Student: The target is a bacterial magnesium transporter, possibly just one domain of it: MPTHRSPEDLPVAALVAPDILALLEESPTDIAAETEELHPADLADVVELLPPERVPLFLTALPRDRAADVLRIVPVG

The starting binder is a nanobody: DVQLQESGGGSVQAGGSLTLSCTASGLTSKINIMGWYRQAPGKERELIATISRAGATDYKDSVQGRFIITRDNTGDNTKSTVTLQMNRLKPEDTAVYYCNTLPIAKGKTTWGQGTRVTVSS

Predicted structure:
């Protein structure tokens, strides 16, 4: 979890997911830079919130090692 | 760097309303959360309302239902106006109010001067 916030007090994923979705539509090559400060756990929560059809594009837009870290956190389903 | 300016504070009676405004410029991040904070005398600054560029919001329980945060983005994502409509004000809402970006956004910011709100009973 991020070391600079309480997860229960700020729903980071819910706040940023609509921005991430818009960025995926308009400039997916910016995803890596724009999300680099987000903890993998928050990104995993974003994966849970995105429309399922957009999840592959989101994961592909991340650096490969970041995408792998995120996938280890997302429940296998 | 990001420039922030708060305005709209003043004195009102309990039950009254005020609208605060924050102008932000120099925003560079495409994913950006803005927030309103407040600091009462002798207390720590606290986050009370947040809004993303797309308009997703979050409120501290003490203001939920009474305060409304809104946001208008202009200038190729470099400028935003963030507004806090405060209704049904209580004496415990008395504080200096500040806007800022949240730490998860890129860019360096410093706190502005804030805008003072005094609510009389």
């Amino acid at each position: 979890m991020p070391t600079h916030r309480s997860p229960e007090d700020l729903p980071v994923a819910a706040l940023v997911a609509p921005d991430i979705l818009a960025l995926l539509e308009e400039s997916p090559t910016d995803i890596a830079a724009e999300t680099e400060e987000l903890h993998p756990a928050d990104l995993a929560d974003v994966v849970e919130l995105l429309p399922p059809e957009r999840v592959p594009l989101f994961l592909t837009a991340l650096p490969r090692d970041r995408a792998a870290d995120v996938l280890r956190i997302v429940p296998v389903g | 760097d990001v420039q922030l300016q708060e305005s709209g504070g003043g004195s009102v009676q309990a039950g009254g309303s005020l609208t605060l405004s924050c102008t932000a410029s120099g925003l560079t991040s495409k994913i950006n959360i803005m927030g309103w904070y407040r600091q009462a005398p002798g207390k720590e600054r606290e986050l009370i309302a947040t809004i993303s560029r797309a308009g997703a919001t979050d409120y501290k329980d003490s203001v939920q239902g009474r305060f409304i945060i809104t946001r208008d983005n202009t200038g190729d994502n470099t400028k935003s106006t963030v507004t806090l409509q405060m209704n049904r004000l209580k004496p415990e809402d008395t504080a200096v109010y500040y806007c800022n970006t949240l730490p998860i956004a890129k860019g360096k910011t410093t706190w502005g001067q804030g805008t003072r709100v005094t609510v009389s009973s």

Where do they meet?

Tutor: On a mostly helical surface, where target L10, L15, V16 and L38 offer hydrophobic patches among acidic residues such as D19, D30 and E34. In the binder's CDR1, K30 forms a salt bridge with D30, while I31 and I33 rest against V16. CDR2 lies along L15, P18 and D19, and CDR3 reaches L10 and L38. Numbering is sequential along each chain, with no antibody scheme. All structures and binding effects here are computed, not measured.

Student: How does R to S at binder position 53, in CDR2, alter the interaction?

Tutor: It is predicted to enhance it. R53 hydrogen-bonds to target D19 through its backbone, without a salt bridge. Serine bonds to D19 through its side chain, and neighbouring S52 gains a bond to D19 and packing against target L15. Two small hydroxyls seem to suit this carboxylate. This variant becomes the current lead.

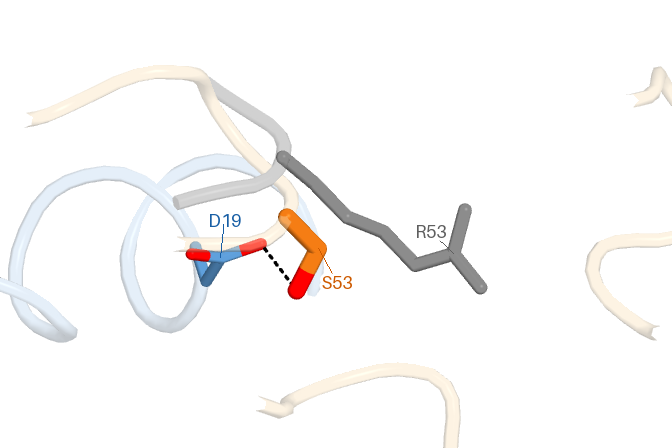
R to S at position 53 beside target D19, with the old side chain gray, the new one orange and target residues blue. In every panel, a dashed line is a polar contact in that particular model; the text counts only contacts that most of the models share.

Student: Would you expect T to K at position 50, with Y to W at position 59, to destabilise the complex?

Tutor: Yes, it is likely destabilised, and greatly. Both sit in CDR2. T50 rests on target L10, and lysine reaches L15 too, while position 59 goes from grazing target R5 to grazing L10. The binder shifts, losing its D58 contact with P11 and its L102 contact with L10. A charge among leucines may be costly, but either mutation could be responsible.

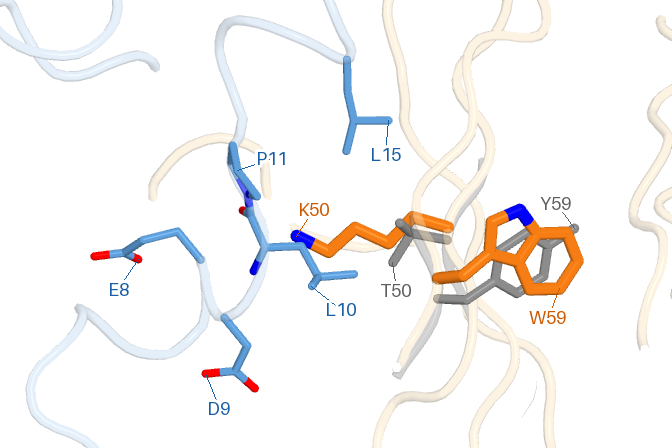
T to K at position 50 and Y to W at position 59, with target E8, D9, L10, P11 and L15.

Student: Does S to G at position 52 leave binding better or worse than in the current lead?

Tutor: Worse, by prediction. S52 packs against target L15 and hydrogen-bonds to both its backbone and D19. Glycine only brushes them, and binder S53 loses its D19 bond too. The hydroxyl probably anchors this part of CDR2.

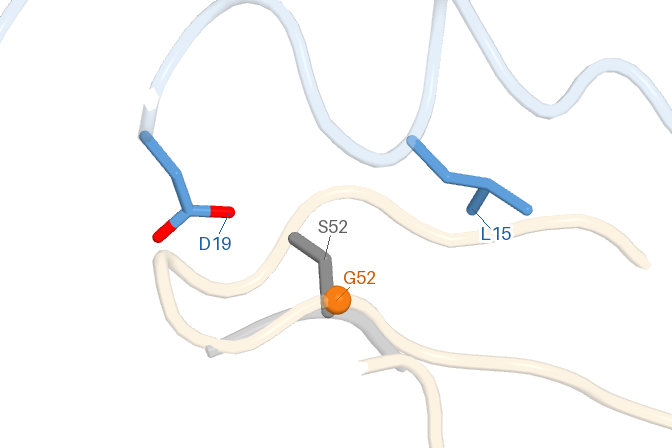
S to G at position 52, with target L15 and D19.

Student: Better, worse or a tie for T to F at position 50 alone?

Tutor: Predicted to be far worse. Threonine fits against target L10, but with phenylalanine no reliable binding arrangement emerges. The space may be too tight for a ring.

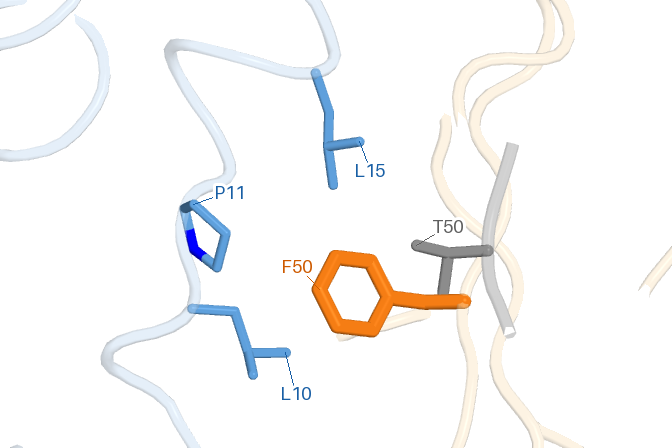
T to F at position 50, with target L10, P11 and L15.

Student: Weaker or stronger with S to F at position 29, in CDR1?

Tutor: Weaker, as modelled. Serine hardly reaches target E34, whereas phenylalanine packs against it. However, binder I31 loses L23, and S53 loses its D19 bond. A ring against an acidic residue seems to offer little in return.

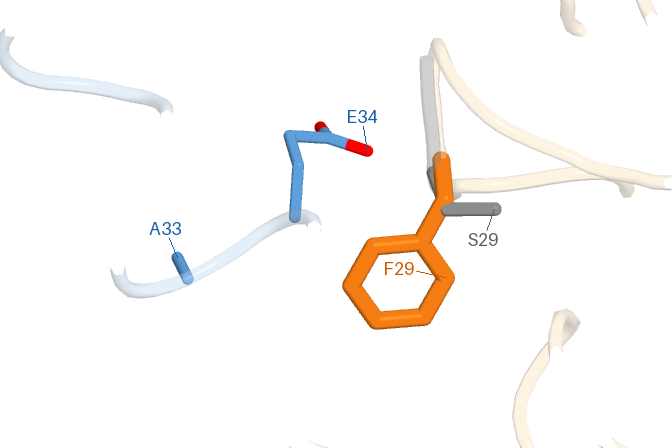
S to F at position 29, with target A33 and E34.

Student: What does I to V at position 33 do to the interaction?

Tutor: It is predicted to diminish it. This CDR1 isoleucine spans target L15 and V16, while valine, one carbon smaller, keeps only L15. Binder I104 picks up V12, but the S53 bond to D19 goes. The extra reach appears to matter.

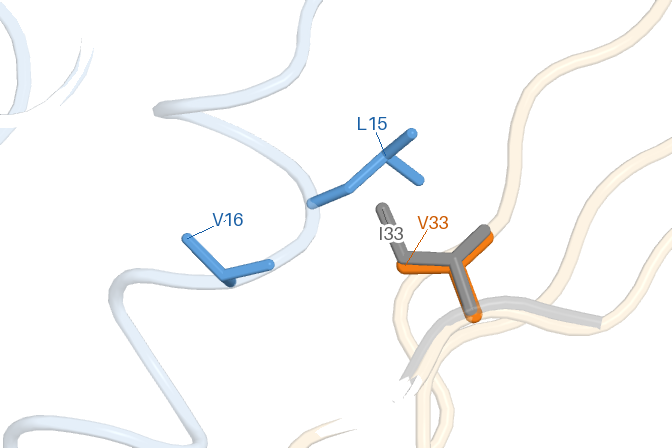
I to V at position 33, with target L15 and V16.

Student: Would S back to R at position 53, with T to N at position 109, destabilise the complex?

Tutor: Yes, that is the prediction. Arginine again bonds to target D19 through its backbone, and binder S52 gives up its D19 bond and L15 packing. Position 109, in CDR3, has no lasting target contact either way. The earlier comparison at 53 makes arginine the likelier cause.

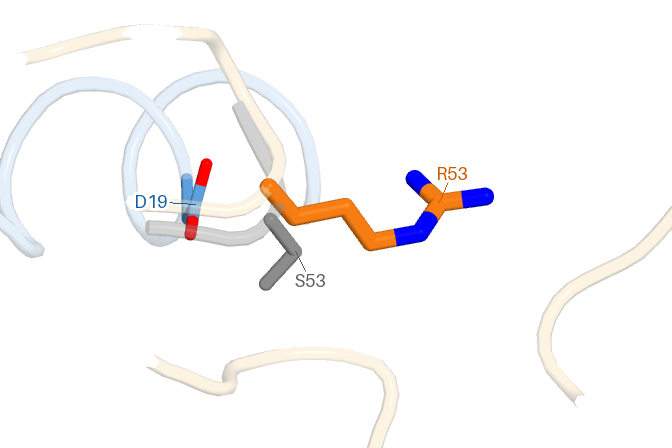
S to R at position 53, with target D19.

Student: Is binding better or worse with A to G at position 56?

Tutor: It is expected to be worse. This CDR2 alanine rests on target L15, which glycine scarcely touches, and the bond from binder S53 to D19 switches to its backbone. Losing the methyl may both uncover the leucine and loosen the loop.

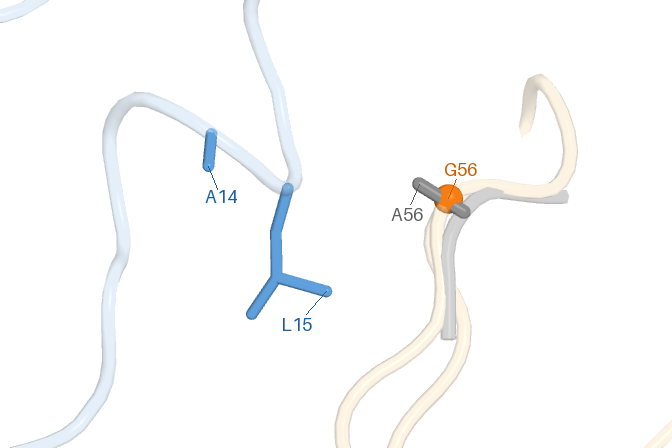
A to G at position 56, with target A14 and L15.

Student: How would you tag L to I at position 102, in CDR3: better, worse or tie?

Tutor: A predicted tie. Both isomers pack against target L10, so this contact seems to tolerate different branching. The current lead keeps its leucine.

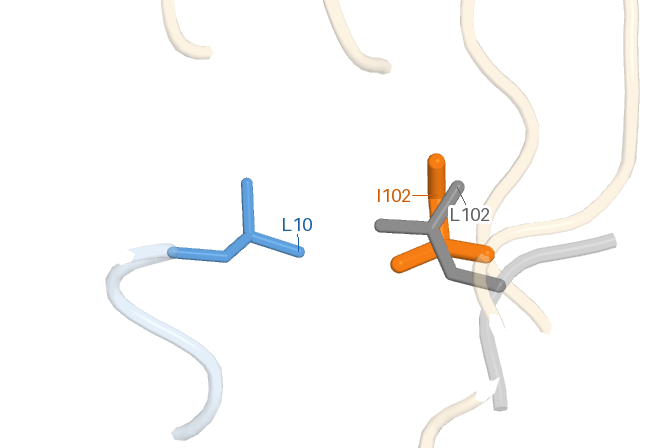
L to I at position 102, with target L10.

Student: Weaker or stronger with S to N at position 53 and I to T at position 104?

Tutor: Predicted weaker. Asparagine loses the hydrogen bond to target D19, and binder A54 stops packing there. In CDR3, I104 lies against target L38, whereas the smaller, polar threonine only skims E37 and L38. Binder S29 gains a bond to E34, but two contact points loosen at once, and their effects can't be separated.

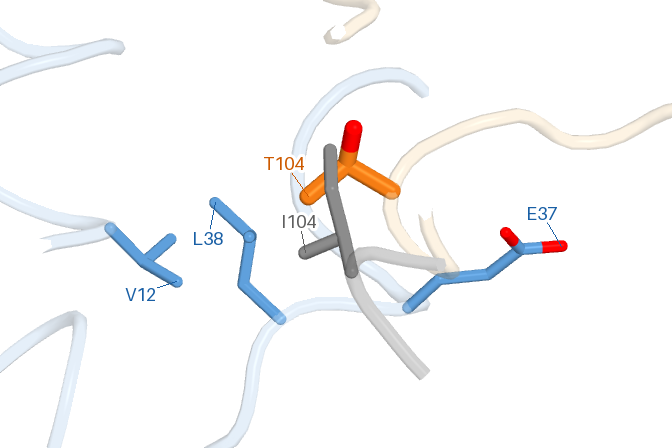
I to T at position 104, with target V12, E37 and L38.

Student: How does I to K at position 104 alone change the interaction?

Tutor: The modelled interaction is diminished. Lysine still packs on target L38 and adds a hydrogen bond to the E34 backbone, but forms no salt bridge with the nearby acids. Binder I31 loses L23, and S53 loses its D19 bond. This spot seems to prefer a hydrophobic side chain.

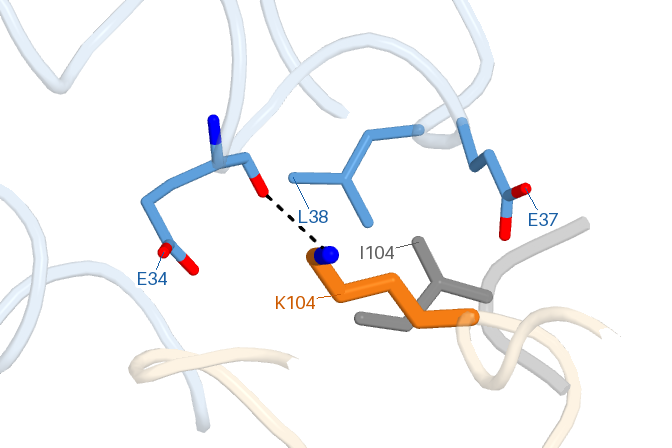
I to K at position 104, with target E34, E37 and L38.

Student: Would I to K at position 31, with A to Y at position 56, destabilise the complex?

Tutor: Yes, severely, according to the prediction, which finds no dependable placement for the binder. In the current lead, I31 nestles among target V16, D19, I20, L23 and E34, and A56 sits on L15. Burying a charge at 31 or crowding 56 could each explain it.

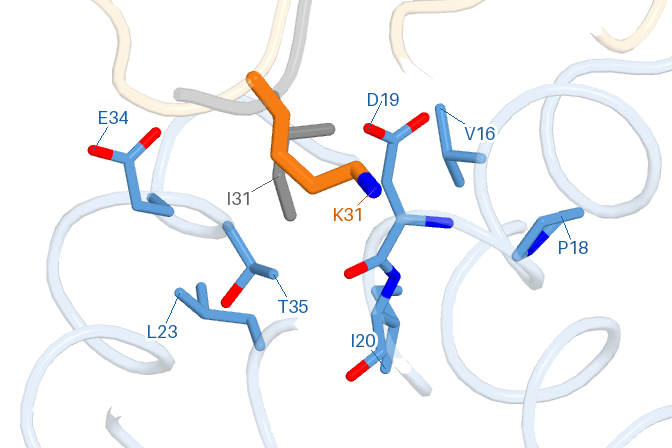
I to K at position 31, with the variant laid onto the earlier design's pose, beside target V16, D19, I20, L23 and E34.

Student: Does S to N at position 52 leave binding better or worse?

Tutor: Much worse in the prediction, with no convincing docked arrangement. Serine fits between target L15 and D19, bonding to both. Asparagine can hydrogen-bond too, but is probably too large here. Together with glycine, this suggests that both size and hydroxyl count.

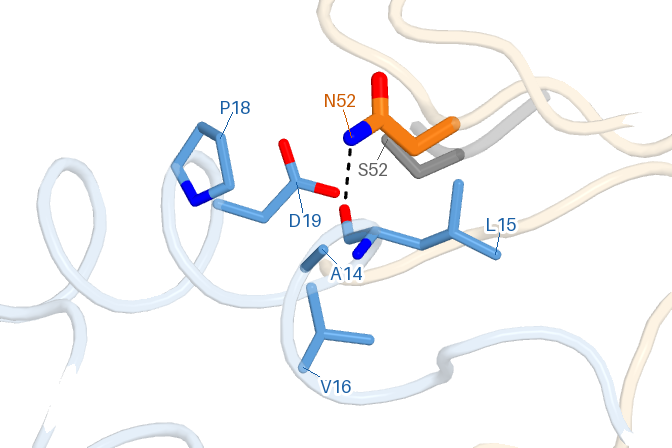
S to N at position 52, with target A14, L15, V16, P18 and D19.

Student: Better, worse or tie for S to Y at position 53 with Y to S at position 59?

Tutor: Far worse, as computed. Tyrosine bonds to target D19 through its backbone in place of serine's side-chain bond, and position 59 loses its faint touch on target R5. Binder S29 gains a bond to E34. These modest changes don't explain so large a drop, and neither mutation is isolated.

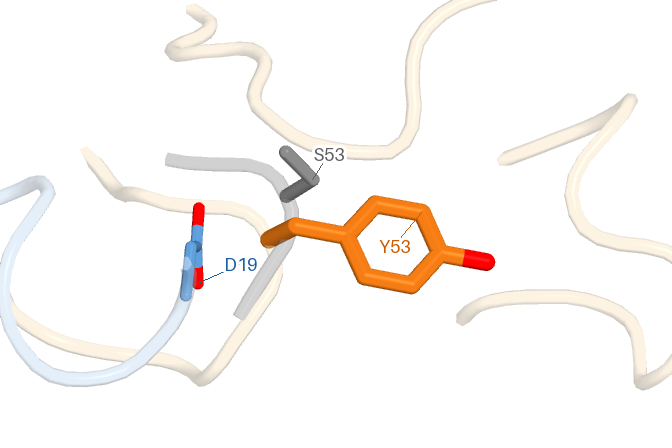
S to Y at position 53, with target D19.

Student: Weaker or stronger with T to W at position 50 and A to M at position 56?

Tutor: Predicted to be much weaker, and the binder's position becomes uncertain. Two small residues that rest on target L10 and L15 both grow. Tryptophan fits the pattern of bulk faring poorly at 50, so methionine's own effect is unknown.

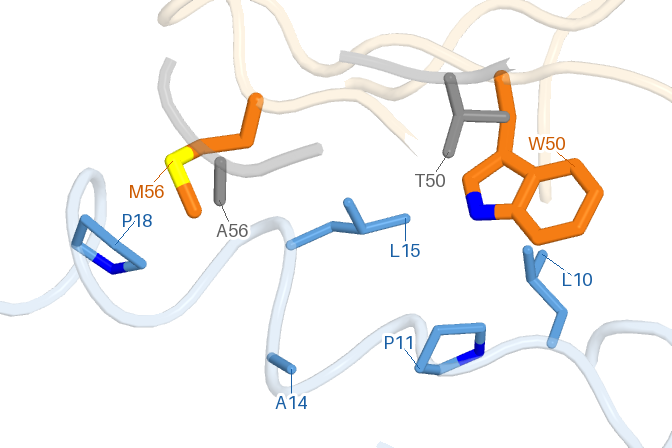
T to W at position 50 and A to M at position 56, with target L10, P11, A14, L15 and P18.

Student: How do P to I at position 103 and K to T at position 106 alter the interaction?

Tutor: They are predicted to enhance it. Neither CDR3 residue holds a steady target contact in the current lead; afterwards I103 still has none, and T106 just grazes target E37. Nearby, though, binder A105 gains a backbone-to-backbone hydrogen bond with E34 and I104 reaches V16, while A56 gains P18. Binder I31 loses I20 and L23, and S53 its D19 bond, so those contacts are not indispensable. The loop may settle differently, though neither mutation can be credited alone. Both are carried forward.

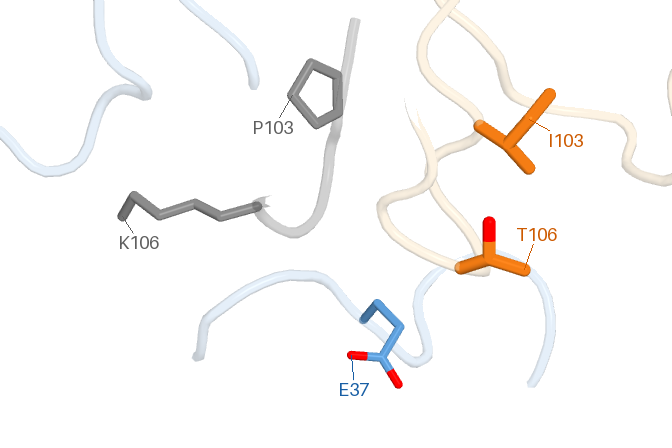
K to T at position 106 and P to I at position 103, with the old binder laid onto the new pose, near target E37.

Student: Which design comes out best overall?

Tutor: That one, which combines R to S at position 53, P to I at position 103 and K to T at position 106. It has a confidently modelled interface and is predicted to bind far better than the start: DVQLQESGGGSVQAGGSLTLSCTASGLTSKINIMGWYRQAPGKERELIATISSAGATDYKDSVQGRFIITRDNTGDNTKSTVTLQMNRLKPEDTAVYYCNTLIIATGKTTWGQGTRVTVSS

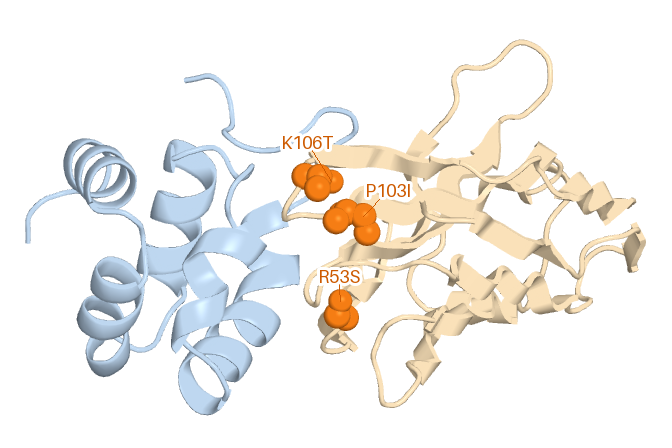
The whole final complex, with the target pale blue, the binder pale orange and side chains that differ from the start as orange spheres.

Student: So what does this target want from a binder?

Tutor: The predictions favor hydrophobic cover for target L10, L15, V16 and L38: isoleucine at binder positions 33 and 104, probably at 31 too, and leucine or isoleucine at 102. In CDR2 they favor small residues, with threonine at 50, alanine at 56 and serines at 52 and 53 beside target D19. The best model also keeps binder K30 paired with target D30, and uses the backbones of K30, I31, A54 and A105 to bond with E34 or D19. Its I103 and T106 are favored as a pair, seemingly for shaping CDR3.

The predictions argue against bulk at 50, 52 or 53, a ring at 29, and trimming 33, 52 or 56. Nor do they reward positive charge merely because the target is acidic: every variant that introduces lysine or arginine is predicted to bind worse.